Minibinder design against a staphylococcal exotoxin beta-grasp domain

The starting design is a helical minibinder of 75 residues, and its target is an exotoxin beta-grasp domain-containing protein from Staphylococcus.

Target sequence: MDYVKKVSLSVKTKQGDFSIQKDSPFTIYKEQVSLKELDFKIRKELIKDHGLYKDNKKGGTIVVKMNSDDPTQKYTFELDKKLQDHRMGDVVDSKNIKEIIVEL

Starting binder sequence: MLYFKDFKKILDKYADLLVNDEISKNSKEFKEMKKYMREALRVGKKRGDEEALDYYITFELLFYLMDEYDDFEIN

A model of the two together, with the target as the first chain:
Amino acid sequence: MDYVKKVSLSVKTKQGDFSIQKDSPFTIYKEQVSLKELDFKIRKELIKDHGLYKDNKKGGTIVVKMNSDDPTQKYTFELDKKLQDHRMGDVVDSKNIKEIIVEL
Amino acid sequence: MLYFKDFKKILDKYADLLVNDEISKNSKEFKEMKKYMREALRVGKKRGDEEALDYYITFELLFYLMDEYDDFEIN
């Protein structure tokens, strides 16, 4: 099965008085994806390309925004904490993911 | 004896190994990361060293990402 969904991953990094934003595609290979898998794969991308956890840097948030008029339709992960155990099995429909916003 | 700059160097090393898929639960590097994680906790608690505790938290986050690999792949 060759399901592929590409969403925008926008990473905003504060450096003193200004911020830098880098946008890249983030690829999801499942129609139903767990919060555990999203948290895990996004953090690895942040480590690889954005310096997360290097130099002991762990501040920030991931926000997965959904296609909805309801502003509470989002999932937030704090980068200085593990995803809570009771949330790890929660599943989202990947076609309903609008974009992913990271603030470092 | 482990020193502050050793924690940073080892942390950065293991972060790189993790994202390059060069470390696993059965690897020597994973066992070494766990030793540094335990040492950071020990120093942090024993001496009230807030910086060592801060490194422990980051090691724990890397460990979290490692532990989740096997859950994805083996089942």
């Amino acid at each position: 099965m060759d399901y592929v969904k590409k969403v925008s991953l926008s990473v905003k990094t504060k450096q003193g008085d200004f911020s830098i934003q880098k946008d890249s595609p983030f690829t999801i290979y499942k129609e139903q994806v767990s919060l555990k898998e999203l948290d895990f794969k996004i953090r690895k991308e942040l480590i690889k390309d954005h310096g997360l956890y290097k130099d002991n840097k762990k501040g920030g948030t991931i926000v997965v925004k959904m296609n909805s008029d309801d502003p509470t339709q989002k999932y937030t992960f704090e980068l200085d904490k593990k995803l809570q155990d009771h949330r790890m099995g929660d599943v989202v429909d990947s076609k309903n993911i609008k974009e992913i916003i990271v603030e470092l | 004896m482990l020193y502050f700059k050793d924690f940073k160097k080892i942390l950065d090393k293991y972060a790189d190994l993790l994202v390059n898929d060069e470390i696993s639960k059965n690897s020597k590097e994973f066992k070494e990361m766990k030793k540094y994680m335990r040492e950071a906790l020990r120093v942090g608690k024993k001496r009230g060293d807030e910086e060592a505790l801060d490194y422990y938290i980051t090691f724990e986050l890397l460990f979290y990402l490692m532990d989740e690999y096997d859950d994805f792949e083996i089942n």

The binder docks through helices 1 and 3. Helix 1 runs along target loop residues K54, D55 and N56 and reaches the target helix at K44, I47 and K48. Helix 3 passes from target N56 and K58 across Y53 and K82 to F40, and binder F72, in the following loop, rests on target K36, E37 and F40.

All structures and effects on binding described here come from computation, not experiment. Each variant is built on the current lead, initially the starting design, and its changes are dropped unless it becomes the new lead.

Variant 1. D12N + L61Q changes an aspartate that touches target K54 and the D55 backbone, and a leucine nestled among target Y53, K58, D80, K81 and K82. With these changes, the binder is predicted to bind less strongly. Binder N12 adds a hydrogen bond to target D55, and Q61 bonds to target R43 and the K82 backbone. However, Q61 leaves target K58, which also loses hydrogen bonds from binder D54 and T58. The new polar contacts may not repay the loss of leucine's nonpolar fit.

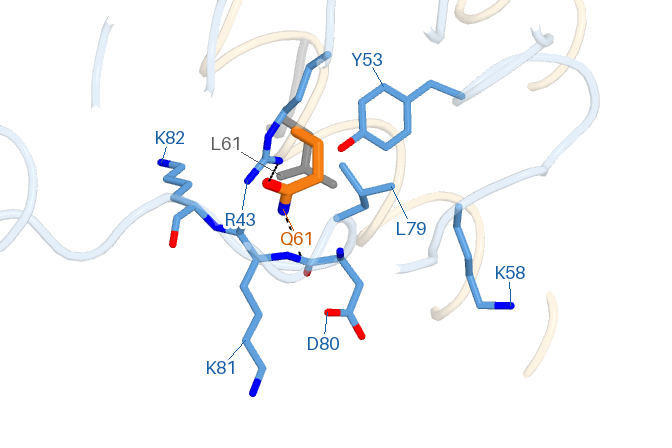
L61Q among target R43, Y53, K58 and L79 to K82, with the old side chain gray, the new one orange and target residues blue. Dashes in these pictures mark polar contacts in a single prediction; the text follows the consensus of the predictions, so the two can differ.

Variant 2. K8P + D16P replaces two helix 1 residues that form salt bridges, with target D55 and K54 respectively. Against the current lead, the pair is predicted to make a poorer binder. Neither proline keeps a steady contact, and binder D12 now lies near the like charge of target D55. Proline also lacks the amide hydrogen a helix needs, so distortion may add to the cost of the lost bridges.

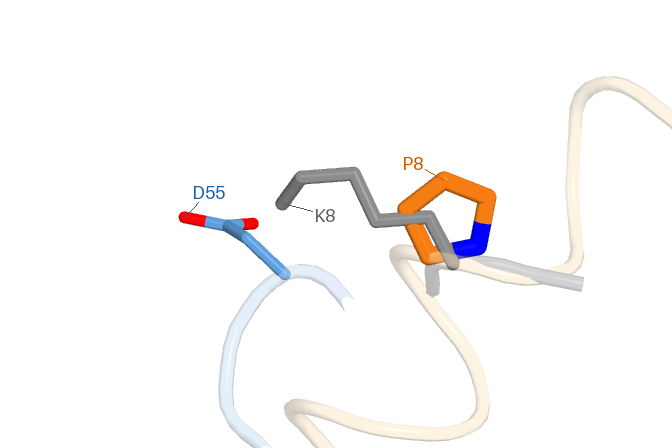
K8P beside target D55.

Variant 3. Y55G + L61H alters helix 3, where the tyrosine rests on target N56 and the leucine sits between target Y53 and K82. The variant is expected to lose a great deal of affinity. No reliable docking emerges, so there are no contacts to interpret. Glycine may loosen the helix, and histidine may be too polar and rigid for the leucine's niche.

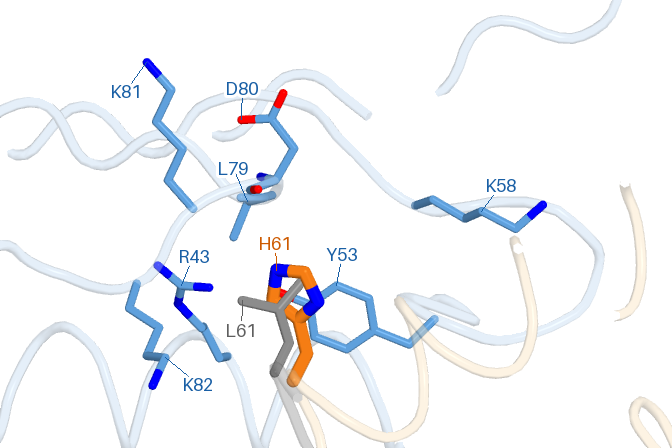
L61H among target R43, Y53, K58 and L79 to K82.

Variant 4. Y55E + F72L swaps the ring on target N56 and the ring on target K36, E37 and F40. Together, the changes weaken predicted binding. Binder L72 retains those partners, but E55 only grazes target N56. Binder D12 loses its bond to the target D55 backbone and lies near that residue's carboxylate. Extra negative charge near this loop could be responsible, as could the smaller surface of leucine.

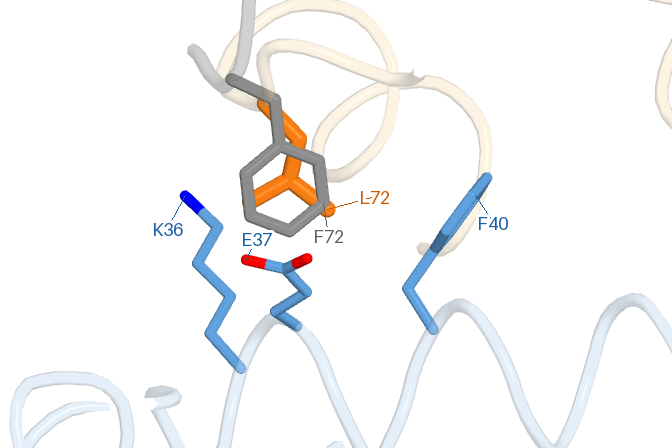
F72L against target K36, E37 and F40.

Variant 5. Y55A + E68L removes the tyrosine on target N56 and a glutamate that lies against target F40 and pairs with K36. With both included, the binder is expected to fall far behind the current lead, and its placement becomes uncertain. Alanine suits helices, so the recurring losses without binder Y55 suggest that the ring itself matters, although a second change accompanies it each time.

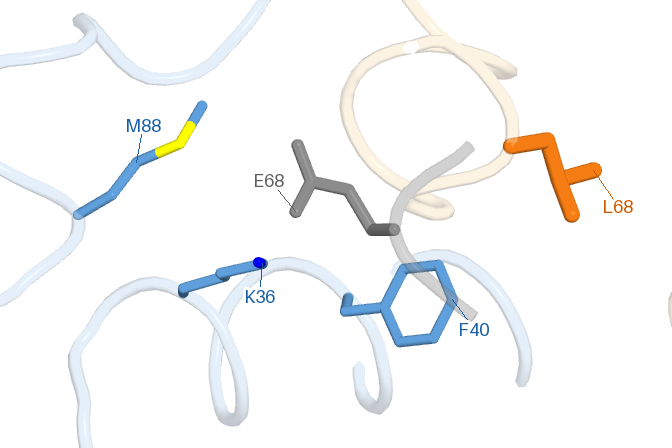
E68L near target K36, F40 and M88, with the variant laid onto the earlier design's pose.

Variant 6. L11M + L62Q replaces leucines that touch target N56 and Y53 respectively. So changed, the binder is predicted to bind much less strongly. The model settles on no dependable arrangement. These leucines may help hold the binder's helices together, a role for which polar glutamine is poorly suited.

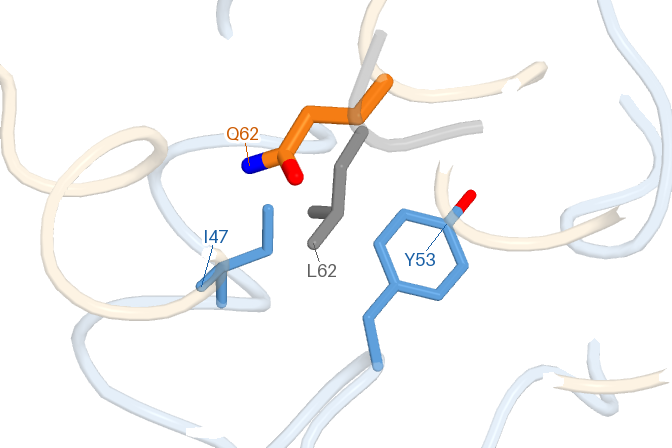
L62Q near target I47 and Y53, with the variant laid onto the earlier design's pose.

Variant 7. A15G + L65Y changes an alanine against target K54 and a leucine against target F40, R43 and Y53. Relative to the current lead, the prediction is a far poorer binder. It docks differently: binder G15 only brushes target F40, while Y65 meets target K36, F40 and M88 and hydrogen-bonds to D39. Tyrosine may be too large for the original site, and glycine may destabilize helix 1.

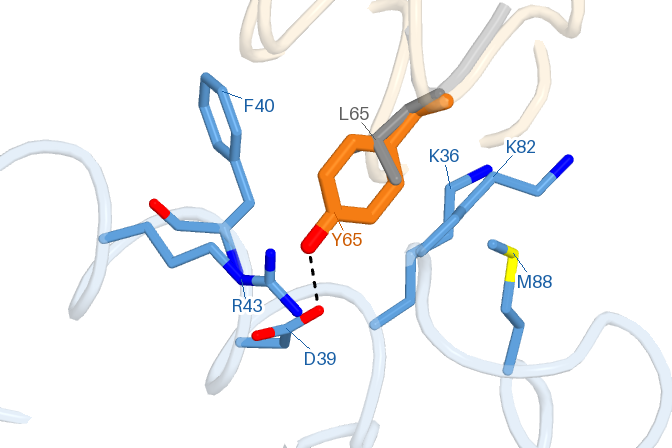
L65Y with target K36, D39, F40, R43, K82 and M88, the old binder laid onto the new pose.

Variant 8. L18F + Y69W enlarges two residues that barely reach the target helix, the leucine near K44 and I47 and the tyrosine near F40 and K44. The variant is predicted to gain affinity, and it becomes the current lead. Binder F18 now sits against target K44 and I47, and W69 covers target F40, K41 and K44. Binder E60 also meets target K82, though L62 leaves target Y53. The larger rings probably fill gaps over nonpolar surface, which includes the lysines' carbon chains. Their separate shares are unknown.

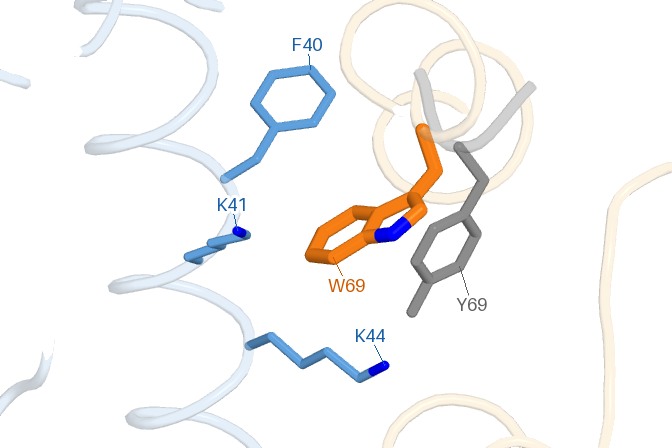
Y69W against target F40, K41 and K44.

Variant 9. F18W + F72Q changes the ring on target K44 and I47 and the ring spanning target K36, E37, F40 and K41. The pair sharply weakens modelled binding. Binder W18 keeps the same partners, but Q72 makes no lasting contact, and binder A15, T58 and L61 each lose some packing. The missing nonpolar cover at position 72 is a likely cause, though tryptophan's bulk could also unsettle the fit.

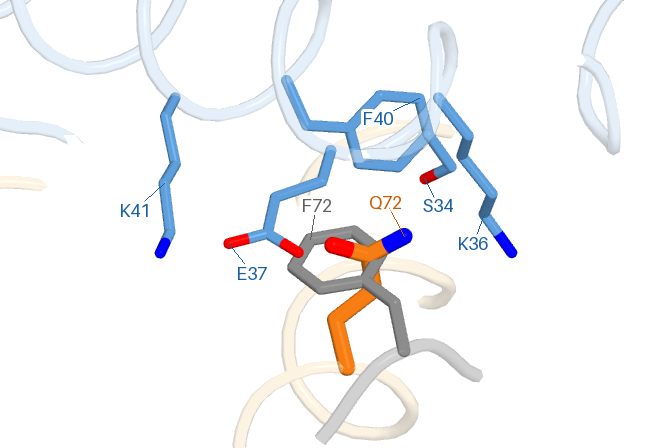
F72Q near target S34, K36, E37, F40 and K41.

Variant 10. D12N + W69Q changes the aspartate beside target K54 and D55 and the tryptophan over target F40, K41 and K44. With both in place, the binder is expected to track the current lead closely, so neither is kept. Binder N12 adds a hydrogen bond to target D55. Binder Q69 touches only target F40, which F18 now reaches too. A gain at position 12 may offset a loss at 69, or both effects may be small.

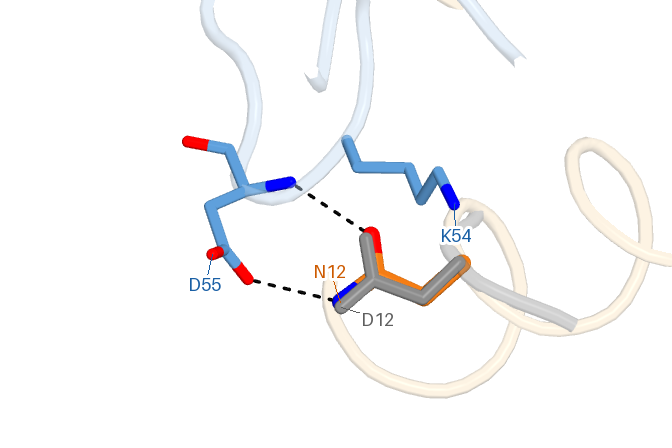
D12N beside target K54 and D55.

Variant 11. F18L + L62Y restores leucine in place of the ring on target K44 and I47, and enlarges a leucine that just grazes I47. With these changes, the binder is predicted to bind far less strongly, and it finds no convincing docking. Because the starting design docks with L18, suspicion falls mainly on binder Y62. Taken with variant 6, this suggests that position 62 needs a compact nonpolar side chain.

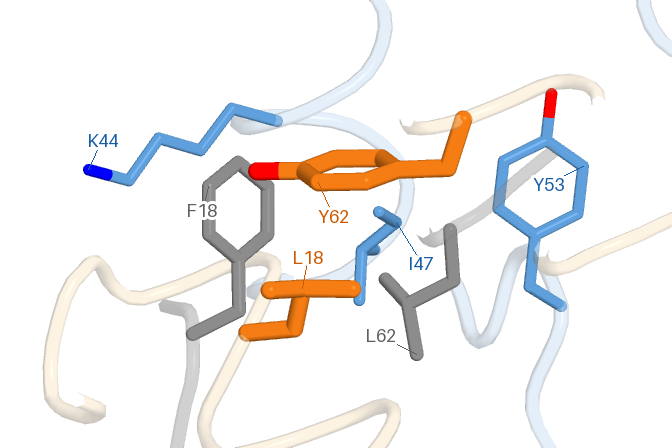
L62Y and F18L near target K44, I47 and Y53, with the variant laid onto the earlier design's pose.

Variant 12. M1Q + D12N changes the binder's first residue, which has no steady target contact, and the aspartate beside target K54 and D55. Against the current lead, this is predicted to make a better binder, and both changes carry forward. Binder Q1 stays out of contact. Binder N12 keeps the aspartate's contacts and adds a hydrogen bond to target D55. A neutral amide can donate a bond where a carboxylate would be repelled, which makes D12N the likelier contributor. On that reading, its partner changes masked the benefit in variants 1 and 10.

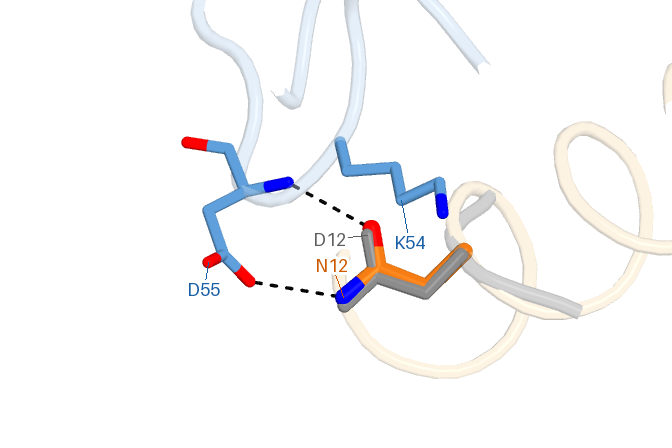
D12N with target K54 and D55.

Variant 13. L11A + T58S trims a leucine on target N56 and a threonine that touches target Y53 and N56 and hydrogen-bonds to N56 and K58. The variant is expected to lose much of its affinity. Binder A11 loses contact, and S58 touches only target Y53, without the hydrogen bonds. Binder D54 also loses its backbone bond to target K58. Shrinking both side chains probably leaves this target loop poorly supported.

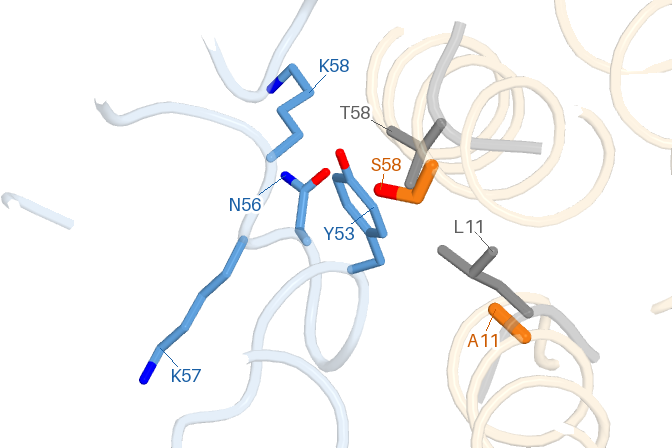
T58S and L11A near target Y53, N56, K57 and K58.

Variant 14. T58S + E68L trims the same threonine and replaces a glutamate that touches target F40 and bonds through its backbone to K36. The combination weakens predicted binding. This time binder S58 keeps both hydrogen bonds but loses the packing on target Y53 and N56. Binder L68 lies against target K36 and F40 without the backbone bond. Threonine's methyl group may steady the fit, and an acid may suit the lysine's surroundings better than leucine.

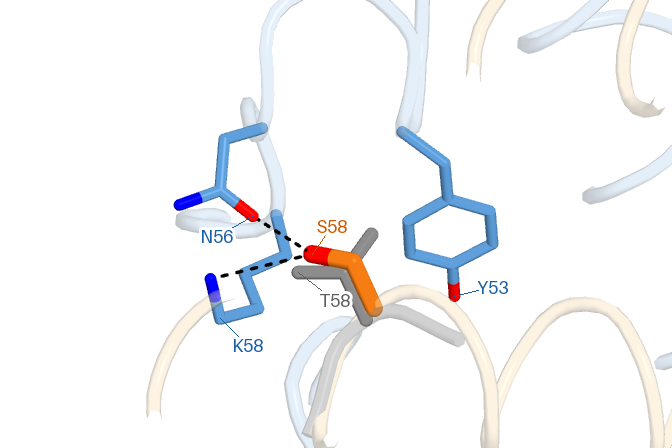
T58S beside target Y53, N56 and K58.

Variant 15. I57E + W69E replaces the isoleucine on target K58 and the tryptophan on target F40, K41 and K44. Carrying both, the binder is expected to underperform the current lead. Binder E57 hardly reaches target K58. Binder E69 keeps target F40 and forms a salt bridge with K44, while the bridge from binder K8 to target D55 disappears. An acid placed near a lysine apparently does not always make up for lost packing.

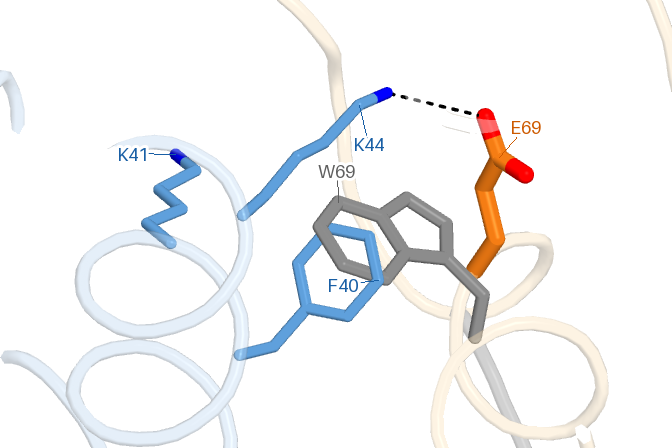
W69E near target F40, K41 and K44.

Variant 16. D21S + E73R changes two acidic loop residues, the first paired with target K44 and the second without steady contact. So changed, the binder is predicted to bind much less strongly. Binder S21 only skims target K44, and R73 remains out of contact. The contacts alone hardly explain so large a drop. Making the binder more positive opposite a lysine-rich surface may contribute.

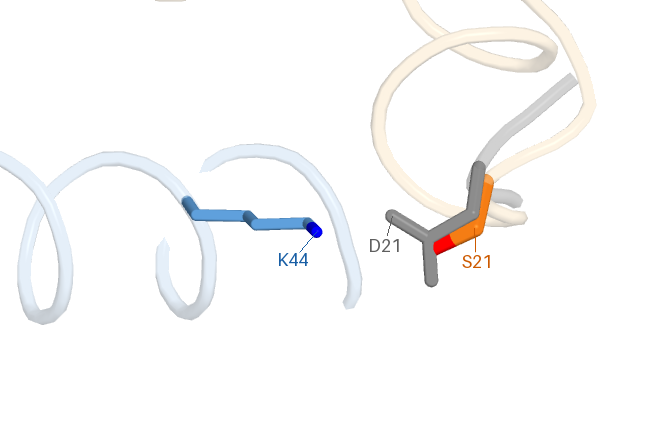
D21S beside target K44.

Variant 17. N12S + Y64H changes the asparagine bonded to target D55 and a tyrosine that contacts target F40, K82 and M88 and bonds to the L83 backbone. Against the current lead, the prediction is a poorer binder. Binder S12 scarcely touches target K54 or D55. Binder H64 keeps target F40 and K82 but loses M88 and the L83 bond. Both replacements seem too short to reach all the former partners.

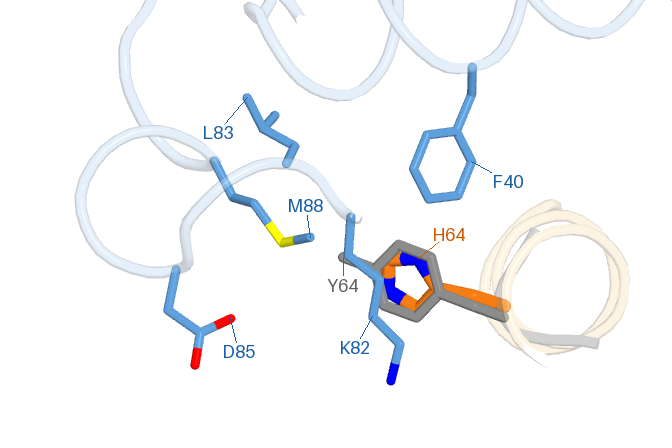
Y64H among target F40, K82, L83, D85 and M88.

Variant 18. N12M + F72N replaces that same asparagine and the phenylalanine over target K36, E37, F40 and K41. The variant is predicted to lose affinity. Binder M12 touches target K54 but makes no bond to D55, and binder K8 loses its bridge there. Binder N72 makes no steady contact, much like Q72 in variant 9. A new salt bridge from binder E73 to target K36 appears insufficient to compensate.

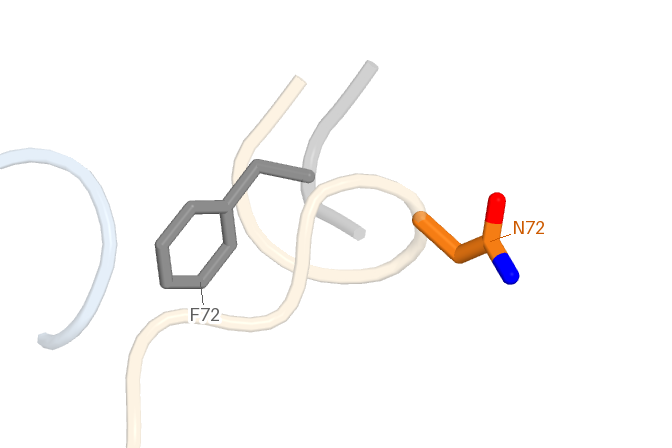
F72N, with the old binder laid onto the new pose and no target residue close enough to be drawn.

The best design overall is variant 12, which carries M1Q + D12N + L18F + Y69W. It is predicted to bind far better than the starting design, with a confidently modelled interface.

Final binder sequence: QLYFKDFKKILNKYADLFVNDEISKNSKEFKEMKKYMREALRVGKKRGDEEALDYYITFELLFYLMDEWDDFEIN

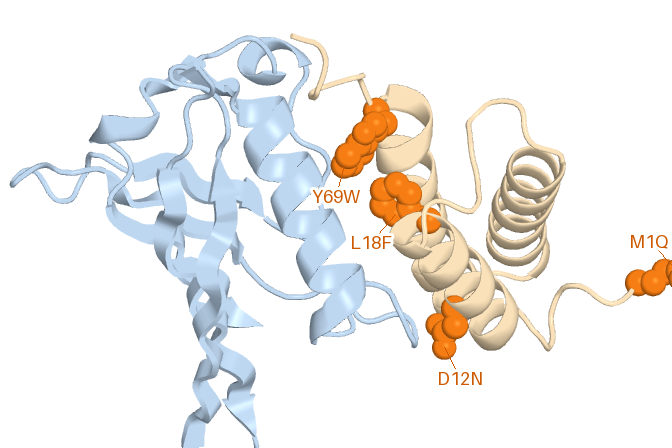
The final complex, with the target pale blue, the binder pale orange and side chains that differ from the start as orange spheres.

Because every variant pairs two changes, preferences at single positions remain inferences. Along the target helix bearing F40, K44 and I47, the predictions favor broad nonpolar cover from binder F18, W69 and F72, although position 69 accepts glutamine alongside D12N. In the middle of the site they favor leucines at binder 61, 62 and 65, with binder Y64 long enough to reach the target L83 backbone.

At the target loop from K54 to K58, the predictions favor well-placed polar groups backed by packing. Binder N12 bonds to target D55, and binder T58 to target N56 and K58, with binder L11, Y55 and I57 packed around the loop. Complementary charges complete the interface: binder K8 pairs with target D55, and binder D16, D21, D54, E60 and D70 with target K54, K44, K58, K82 and K36 respectively.

The predictions argue against proline or glycine in the contact helices, polar or bulky replacements for the central leucines, and polar residues at binder 72. They also disfavor shrinking the side chains around target N56 and removing acids that face the target's lysines.